A lone tryptophan sits on a strand of 6,7-dimethyl-8-ribityllumazine synthase from Verrucomicrobiota, an enzyme of riboflavin biosynthesis. Beside it runs a helix rich in glutamine and histidine, and together they formed the site for a ranked series of minibinder variants. Every structure and outcome here was computed by a prediction model, and none was measured in the lab.

Target sequence: MSSAQPIRPRMVGKATFSFALVASQYNQEYVQGLVTHAHQELNELEPGCTATLVWAPGAFEIPLLAKLVAEKKKYNAILALGVVLQGATAHADLIGRAVTDSLQRISLEYSVPVINEVLLLQNEDQARQRCLELELNRGIEAARAAVSSARTVREIVSKL

Starting binder: HETLEELEEEQAEVMAEIAEGTAKAKAAGSEKEYLKVKRESLKKMASIVKRMFKAQKREMEAQ

Co-folded model of the target and the binder:
Amino acid sequence: MSSAQPIRPRMVGKATFSFALVASQYNQEYVQGLVTHAHQELNELEPGCTATLVWAPGAFEIPLLAKLVAEKKKYNAILALGVVLQGATAHADLIGRAVTDSLQRISLEYSVPVINEVLLLQNEDQARQRCLELELNRGIEAARAAVSSARTVREIVSKL
Amino acid sequence: HETLEELEEEQAEVMAEIAEGTAKAKAAGSEKEYLKVKRESLKKMASIVKRMFKAQKREMEAQ
């Protein structure tokens, strides 16, 4: 007997999502917290998604790796995760501005959401609050933004 | 020593396990069970992330 049921068309917005996390190795305890919470939240919001973890030597190198990731054209959003403590380097503001500008350019160039959570934080108490604790966790916020953006892009592209 | 490749495979398995546990807790409608699953899932993910970081450093320093 033939199984001639029509093949369901693929529905844009119902396929699984793939995410890339590009994370700085500096301030490792806090960045590992961001990554851990982002992974958990991505998995909760989009069960069955994939999350590829890429470690950057530092926050300044995140845009280069994000570009390489974006060039693969297989990720629905890229999460840039880092912690720079403002009292620890005279270059914190410069790093933050360079990263922000570069990530936005990459997002536009490759038409992929790039979520910037390379955090410029004042001290370790703030880093604990934002990276390790649940209530104000920026890794959780990054995951929510990544999912929302990926869904929006997929929905809009399906209508164009 | 565990390798980065082995840990990447374990990460995928952990994410699948978390997704299944979360779905079961939501289906049961129990906030207590959901929070328990979430807490346990965070511990597993934290362990994997920490071990992957250590493995990456070992492999980079060995080269």
């Amino acid at each position: 007997m033939s199984s001639a049921q029509p093949i369901r068309p693929r529905m844009v917005g119902k396929a699984t999502f793939s995410f890339a996390l590009v994370a700085s190795q500096y301030n490792q305890e806090y960045v590992q917290g961001l990554v851990t919470h982002a992974h958990q939240e991505l998995n909760e919001l989009e069960p069955g998604c994939t999350a590829t973890l890429v470690w950057a030597p530092g926050a300044f190198e995140i845009p280069l790796l994000a570009k390489l990731v974006a060039e693969k054209k297989k990720y629905n959003a890229i999460l840039a995760l880092g912690v720079v403590l403002q009292g620890a380097t005279a270059h914190a503001d410069l790093i933050g501005r360079a990263v922000t500008d570069s990530l936005q350019r990459i997002s536009l160039e490759y038409s992929v959401p790039v979520i910037n959570e390379v955090l410029l934080l004042q001290n370790e108490d703030q880093a604990r609050q934002r990276c390790l604790e649940l209530e104000l966790n920026r890794g959780i916020e990054a995951a929510r933004a990544a999912v929302s953006s990926a869904r929006t892009v997929r929905e809009i592209v399906s209508k164009l | 020593h565990e390798t980065l490749e082995e840990l990447e495979e374990e990460q995928a398995e952990v994410m699948a396990e978390i997704a299944e546990g979360t779905a079961k807790a939501k289906a049961a409608g129990s906030e207590k069970e959901y929070l328990k699953v979430k807490r346990e899932s965070l511990k597993k993910m934290a362990s994997i992330v920490k071990r992957m970081f250590k493995a990456q450093k070992r492999e980079m320093e060995a080269q």

The 63-residue binder had two helices. The first lay near target His39, Asn43 and Pro47, while the second ran along the target helix from Glu44 to Gln28 and reached the tryptophan, Trp55. Each step was compared with the parent sequence, meaning the best design up to that point.

Step 1 made the mutation Met15→Asp in the binder's first helix. The methionine had rested against target Asn43 and Ala51, with a backbone hydrogen bond to Asn43. The change was predicted to be advantageous and was carried forward. Asp15 formed hydrogen bonds with target His39 and Asn43, suggesting that a short hydrogen-bond acceptor suited this polar patch. Elsewhere, binder Ser41 gained a hydrogen bond to target Gln40, and binder Met52 lost contact with target Leu53.

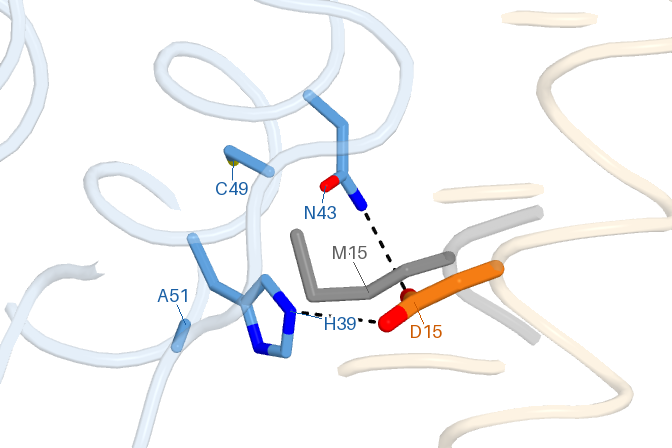
Met15→Asp near target His39, Asn43 and Ala51, with the old side chain in gray, the new one in orange and target residues in blue. The close-ups each come from a single predicted structure, whose polar contacts are dashed; the text follows the consensus of the predictions, so the two can differ.

Step 2 tried Ser41→Glu in the second helix, replacing the serine that now bonded to target Gln40. By the model, this variant was less likely to bind, and it was dropped. It could not be placed reliably on the target. Glutamate may have been too long for a gap that a small hydroxyl could bridge.

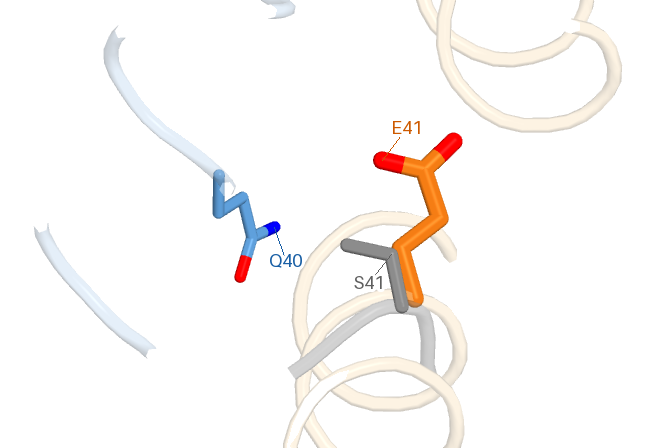
Ser41→Glu beside target Gln40.

Step 3 combined Gln11→Ser and Lys26→Gln. The glutamine had hydrogen-bonded to target His39, and the lysine had formed a salt bridge with target Glu44. The pair was predicted to be tolerated, without improving on the parent sequence, which stayed. Ser11 only grazed His39, and Gln26 had no lasting partner. New packing of binder Asp15 against target His39, and of binder Lys50 against target Gln32, may have offset the losses.

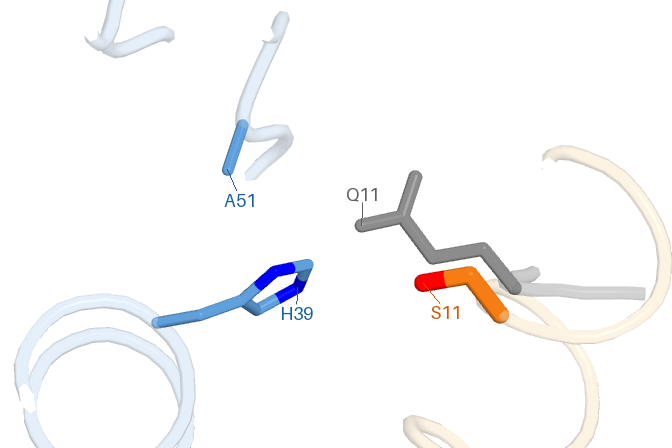
Gln11→Ser with target His39 and Ala51.

Step 4 paired Leu35→Ile with Lys38→Asn. Binder Leu35 had made no consistent contact with the target, and Lys38 had only brushed target Gln40. The result was predicted to be severely damaging, with no dependable bound arrangement, and was discarded. Such sparse contacts did not explain the loss, and this step could not separate the two mutations.

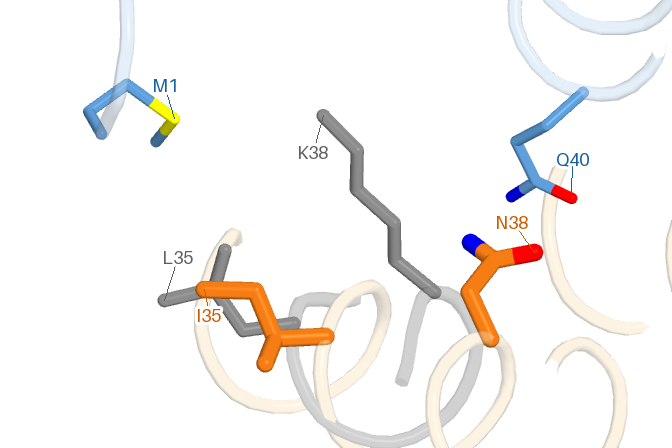
Leu35→Ile and Lys38→Asn overlaid on the parent's pose, with target Met1 and Gln40.

Step 5 introduced Gln56→Ala near the end of the second helix, where the glutamine had leaned on target Trp55. The model rated this variant far more likely to bind, and it became the parent sequence. Ala56 still touched Trp55, binder Met52 now met both target Leu53 and Trp55, and binder Lys50 reached target Gln32. A small, helix-favoring alanine probably let the binder settle more snugly against the indole ring than a flexible polar side chain had.

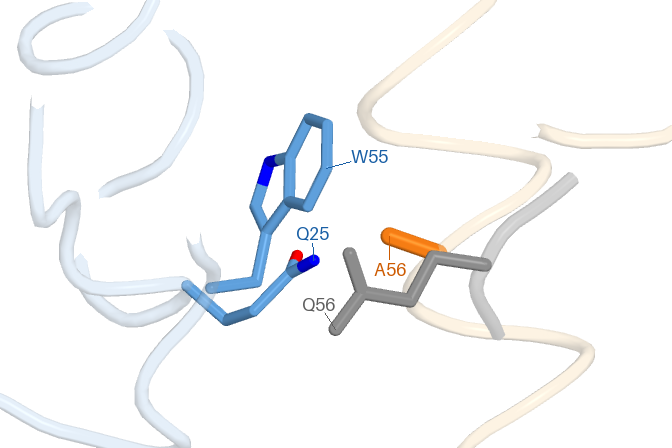
Gln56→Ala next to target Gln25 and Trp55.

Step 6 tested Phe53→Val. The binder's phenylalanine had nestled among target Gln28, Val31, Gln32, Val35 and Trp55, where the helix meets the strand. The mutation was predicted to be highly damaging and was not kept. No convincing complex emerged, plausibly because valine was too short to fill the space left by the ring.

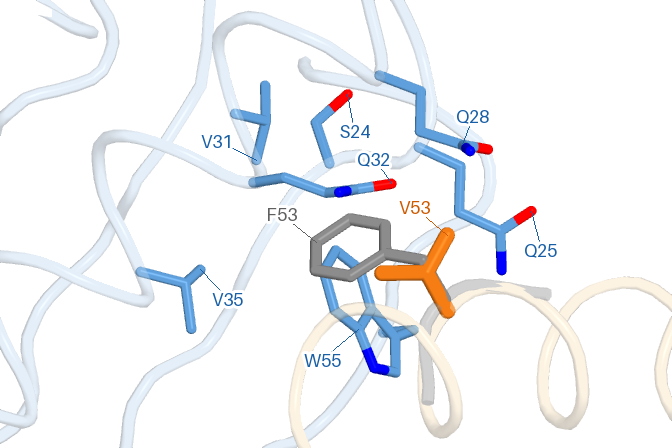
Phe53→Val among target Gln28, Val31, Gln32, Val35 and Trp55.

Step 7 made Phe53→Tyr, adding a hydroxyl to the ring that sat between those same target valines, glutamines and tryptophan. This variant was much less likely to bind, by the model, and the phenylalanine stayed. Its placement was also uncertain. An aromatic ring alone did not seem sufficient: the hydroxyl may have crowded the pocket or been buried without a hydrogen-bond partner.

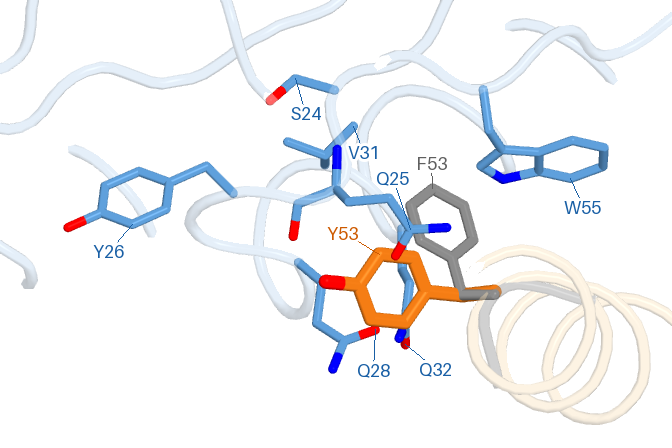
Phe53→Tyr overlaid on the parent's pose, near target Gln25, Gln28, Val31, Gln32 and Trp55.

Step 8 brought together Ala46→Arg and Phe53→Ile. The alanine had lightly touched target Thr36, while the phenylalanine had occupied its pocket beside target Trp55. The combination was predicted to be strongly damaging and was set aside, with no trustworthy pose to inspect. Isoleucine probably shared valine's difficulty in replacing a flat ring, although the bulky arginine could also have contributed.

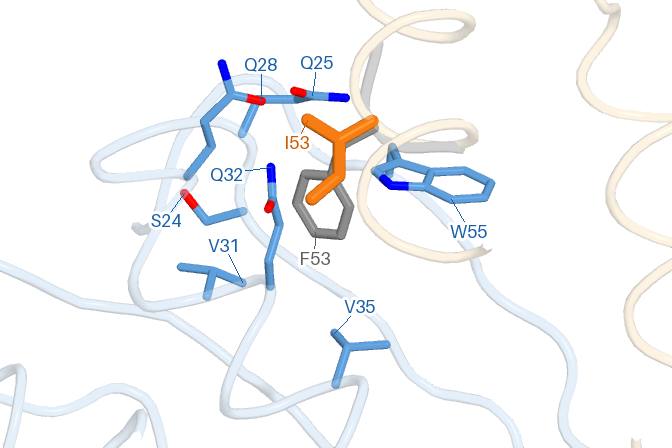
Phe53→Ile superimposed on the parent's pose, among target Gln28, Val31, Gln32, Val35 and Trp55.

Step 9 returned to the first helix with Ala19→Ile. In the parent sequence, this alanine had no persistent contact with the target. The mutation was predicted to be advantageous and was retained. Ile19 lay against target Asn43 and Pro47, and binder Asp15 added packing against target His39. The larger hydrophobic side chain apparently spanned a gap to the end of the target helix and the loop beyond it.

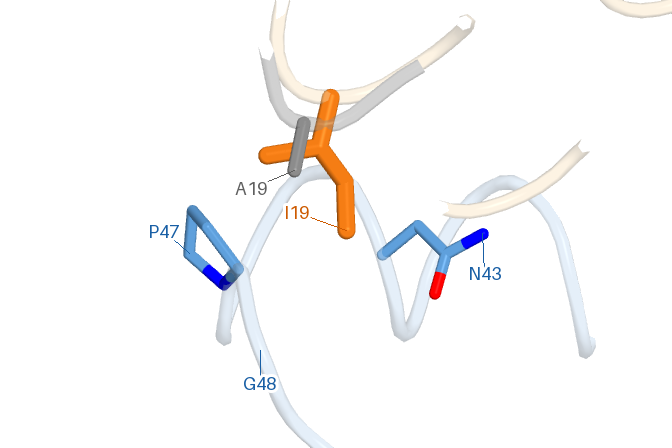
Ala19→Ile with target Asn43, Pro47 and Gly48.

Step 10 made Lys57→Met, at a binder position that had only skimmed target Gln25 and Gln28. By the model, binding became far less likely, so the lysine remained. The variant had no well-defined position on the target, and the lysine's faint contacts offered little explanation. A charged side chain may simply have suited this polar rim better.

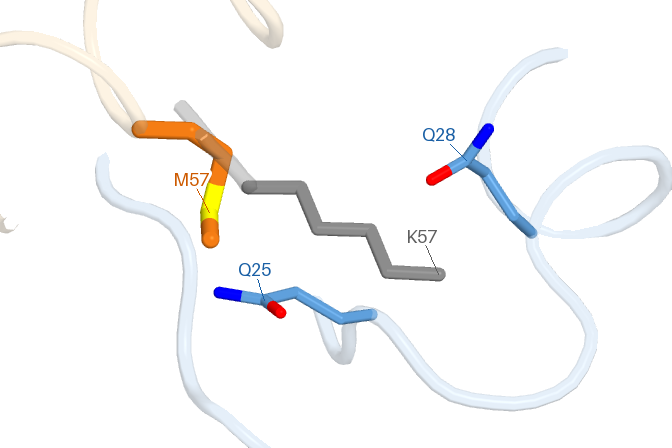
Lys57→Met near target Gln25 and Gln28.

Step 11 tested Lys38→Asn alone. By now, binder Lys38 was linked to target Gln40 through a backbone hydrogen bond. The mutation was predicted to be severely damaging, gave no reliable complex and was rejected. It could therefore have accounted for the loss in step 4, though the parent sequence had since changed. Lysine's reach and positive charge may have mattered near target Glu44.

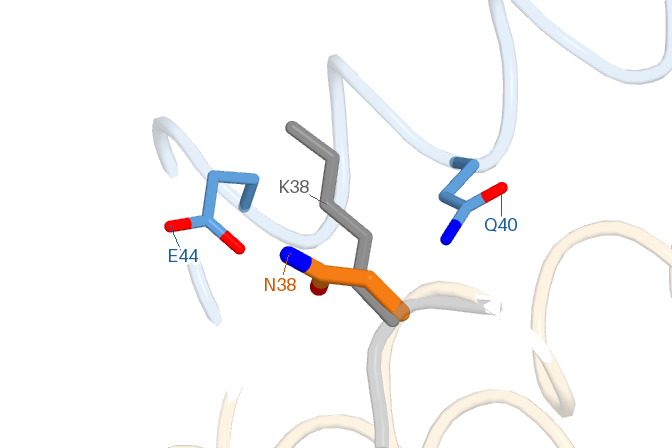
Lys38→Asn overlaid on the parent's pose, with target Gln40 and Glu44.

Step 12 combined Ala46→Leu and Lys57→Leu. Both original residues had made only glancing contacts, the alanine with target Thr36 and the lysine with target Gln25 and Gln28. The model found this variant far less likely to bind and could not dock it with confidence, leaving the parent sequence unchanged. Crowding at position 46, another hydrophobic replacement at 57, or both could have been responsible.

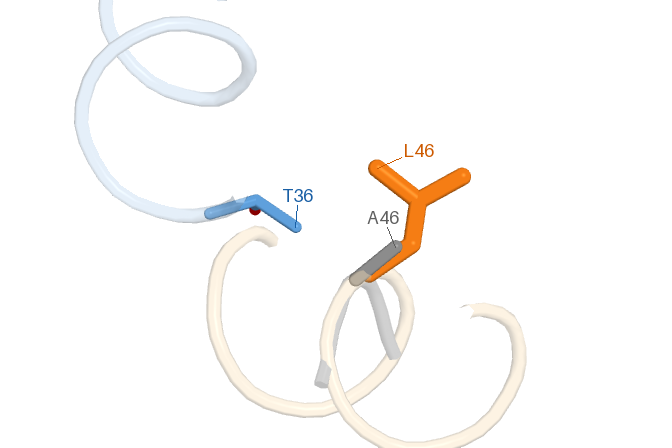
Ala46→Leu superimposed on the parent's pose, beside target Thr36.

Step 13 changed both helices, with Ile18→Phe and Met45→Thr. The isoleucine had lacked a regular target partner, whereas the methionine had lain across target Thr36 and His39. Together the mutations were predicted to be advantageous, and both were carried forward. Phe18 spread over target Gln40, Asn43 and Glu44, while Thr45 kept only the Thr36 contact.

Nearby, binder Asp15 gained packing against target Asn43 as binder Ile19 lost it. Binder Gln11 also gave up its hydrogen bond to target His39, and binder Val49 lost touch with target Thr36. The new ring may have supplied a broad surface for the target's polar side chains to lie against, but neither mutation was tried alone, so neither could be given the credit.

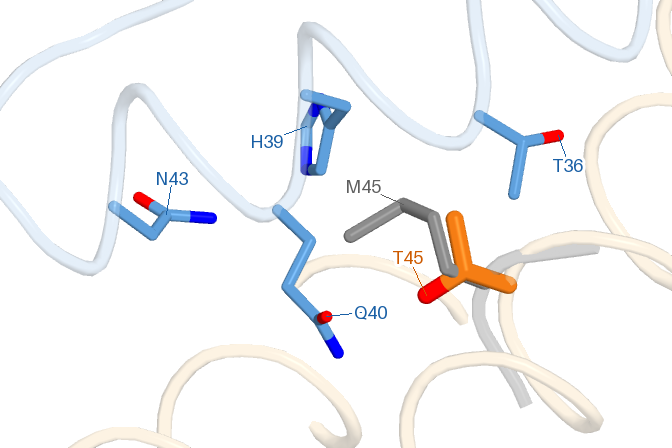
Met45→Thr with target Thr36, His39, Gln40 and Asn43.

Step 14 tried Leu42→Asp, replacing a binder leucine that had covered target Thr36, His37 and Gln40. The change was predicted to be damaging and was not adopted. Asp42 contacted only Gln40, through packing and a backbone hydrogen bond. Binder Gln11, Lys38 and Thr45 gained contacts, while Asp15 and Phe18 lost some. A short, charged side chain was probably a poor substitute for leucine's nonpolar surface, even against a fairly polar stretch of helix.

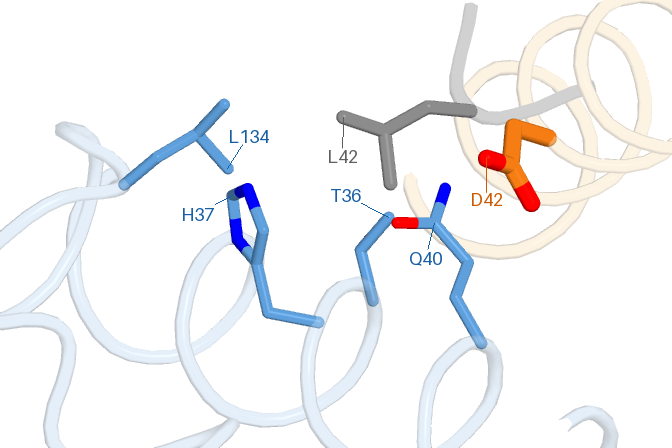
Leu42→Asp near target Thr36, His37, Gln40 and Leu134.

Step 15 paired Phe18→Glu with Met52→Arg. The phenylalanine had rested on target Gln40, Asn43 and Glu44, and the methionine on target Trp55. This variant was far less likely to bind, by the model, and was dropped without yielding a credible pose. Glu18 may have been repelled by target Glu44, and arginine may have disturbed the packing around Trp55, but their effects could not be separated.

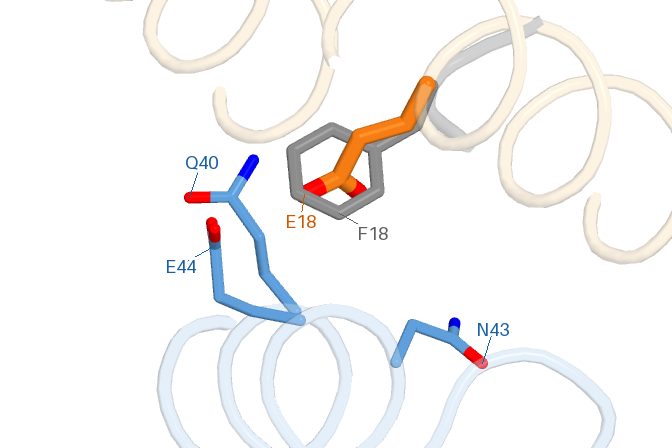
Phe18→Glu overlaid on the parent's pose, with target Gln40, Asn43 and Glu44.

Step 16 made His1→Asp at the binder's N-terminus and Ile48→Val in its second helix. Neither original residue had been in sustained contact with the target. The mutations were predicted to be tolerated, ranking about level with the parent sequence, which was kept. The replacements also stayed clear of the interface, which probably explained the lack of effect.

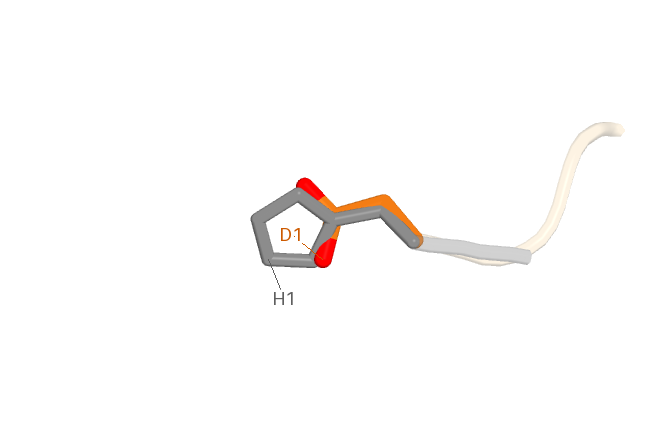
His1→Asp, with no target residue close enough to be drawn.

The best design overall was the one from step 13, carrying Met15→Asp, Ile18→Phe, Ala19→Ile, Met45→Thr and Gln56→Ala. By the model, it was far more likely to bind than the starting binder, and its interface was predicted with confidence.

Final binder: HETLEELEEEQAEVDAEFIEGTAKAKAAGSEKEYLKVKRESLKKTASIVKRMFKAAKREMEAQ

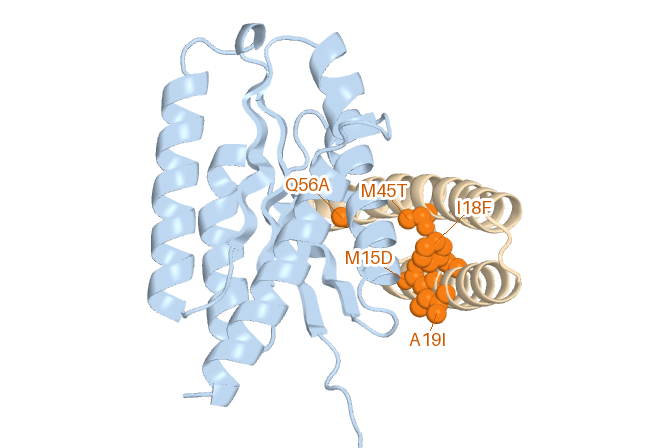
The final complex, with the target in pale blue, the binder in pale orange and the side chains that differ from the start as orange spheres.

Around target Trp55, the predictions favored close nonpolar packing: phenylalanine at binder position 53 to fill the pocket by target Val31 and Val35, and a small alanine at 56, with binder Val49 and Met52 alongside. Along the middle of the target helix, they preferred leucine to aspartate at binder position 42 and serine to glutamate at 41. Toward the end of that helix, they favored aspartate at 15 to hydrogen-bond with target His39 and Asn43, isoleucine at 19 to reach target Pro47, and phenylalanine at 18 together with threonine at 45.

The predictions also favored keeping the binder's lysines at 38 and 57, the former ending in a salt bridge with target Glu44. They argued against a branched aliphatic residue or a tyrosine at 53 and against acids at 41 and 42. Less certainly, since these came only in paired mutations, they disfavored bulk at 46 and charge at 18 or 52.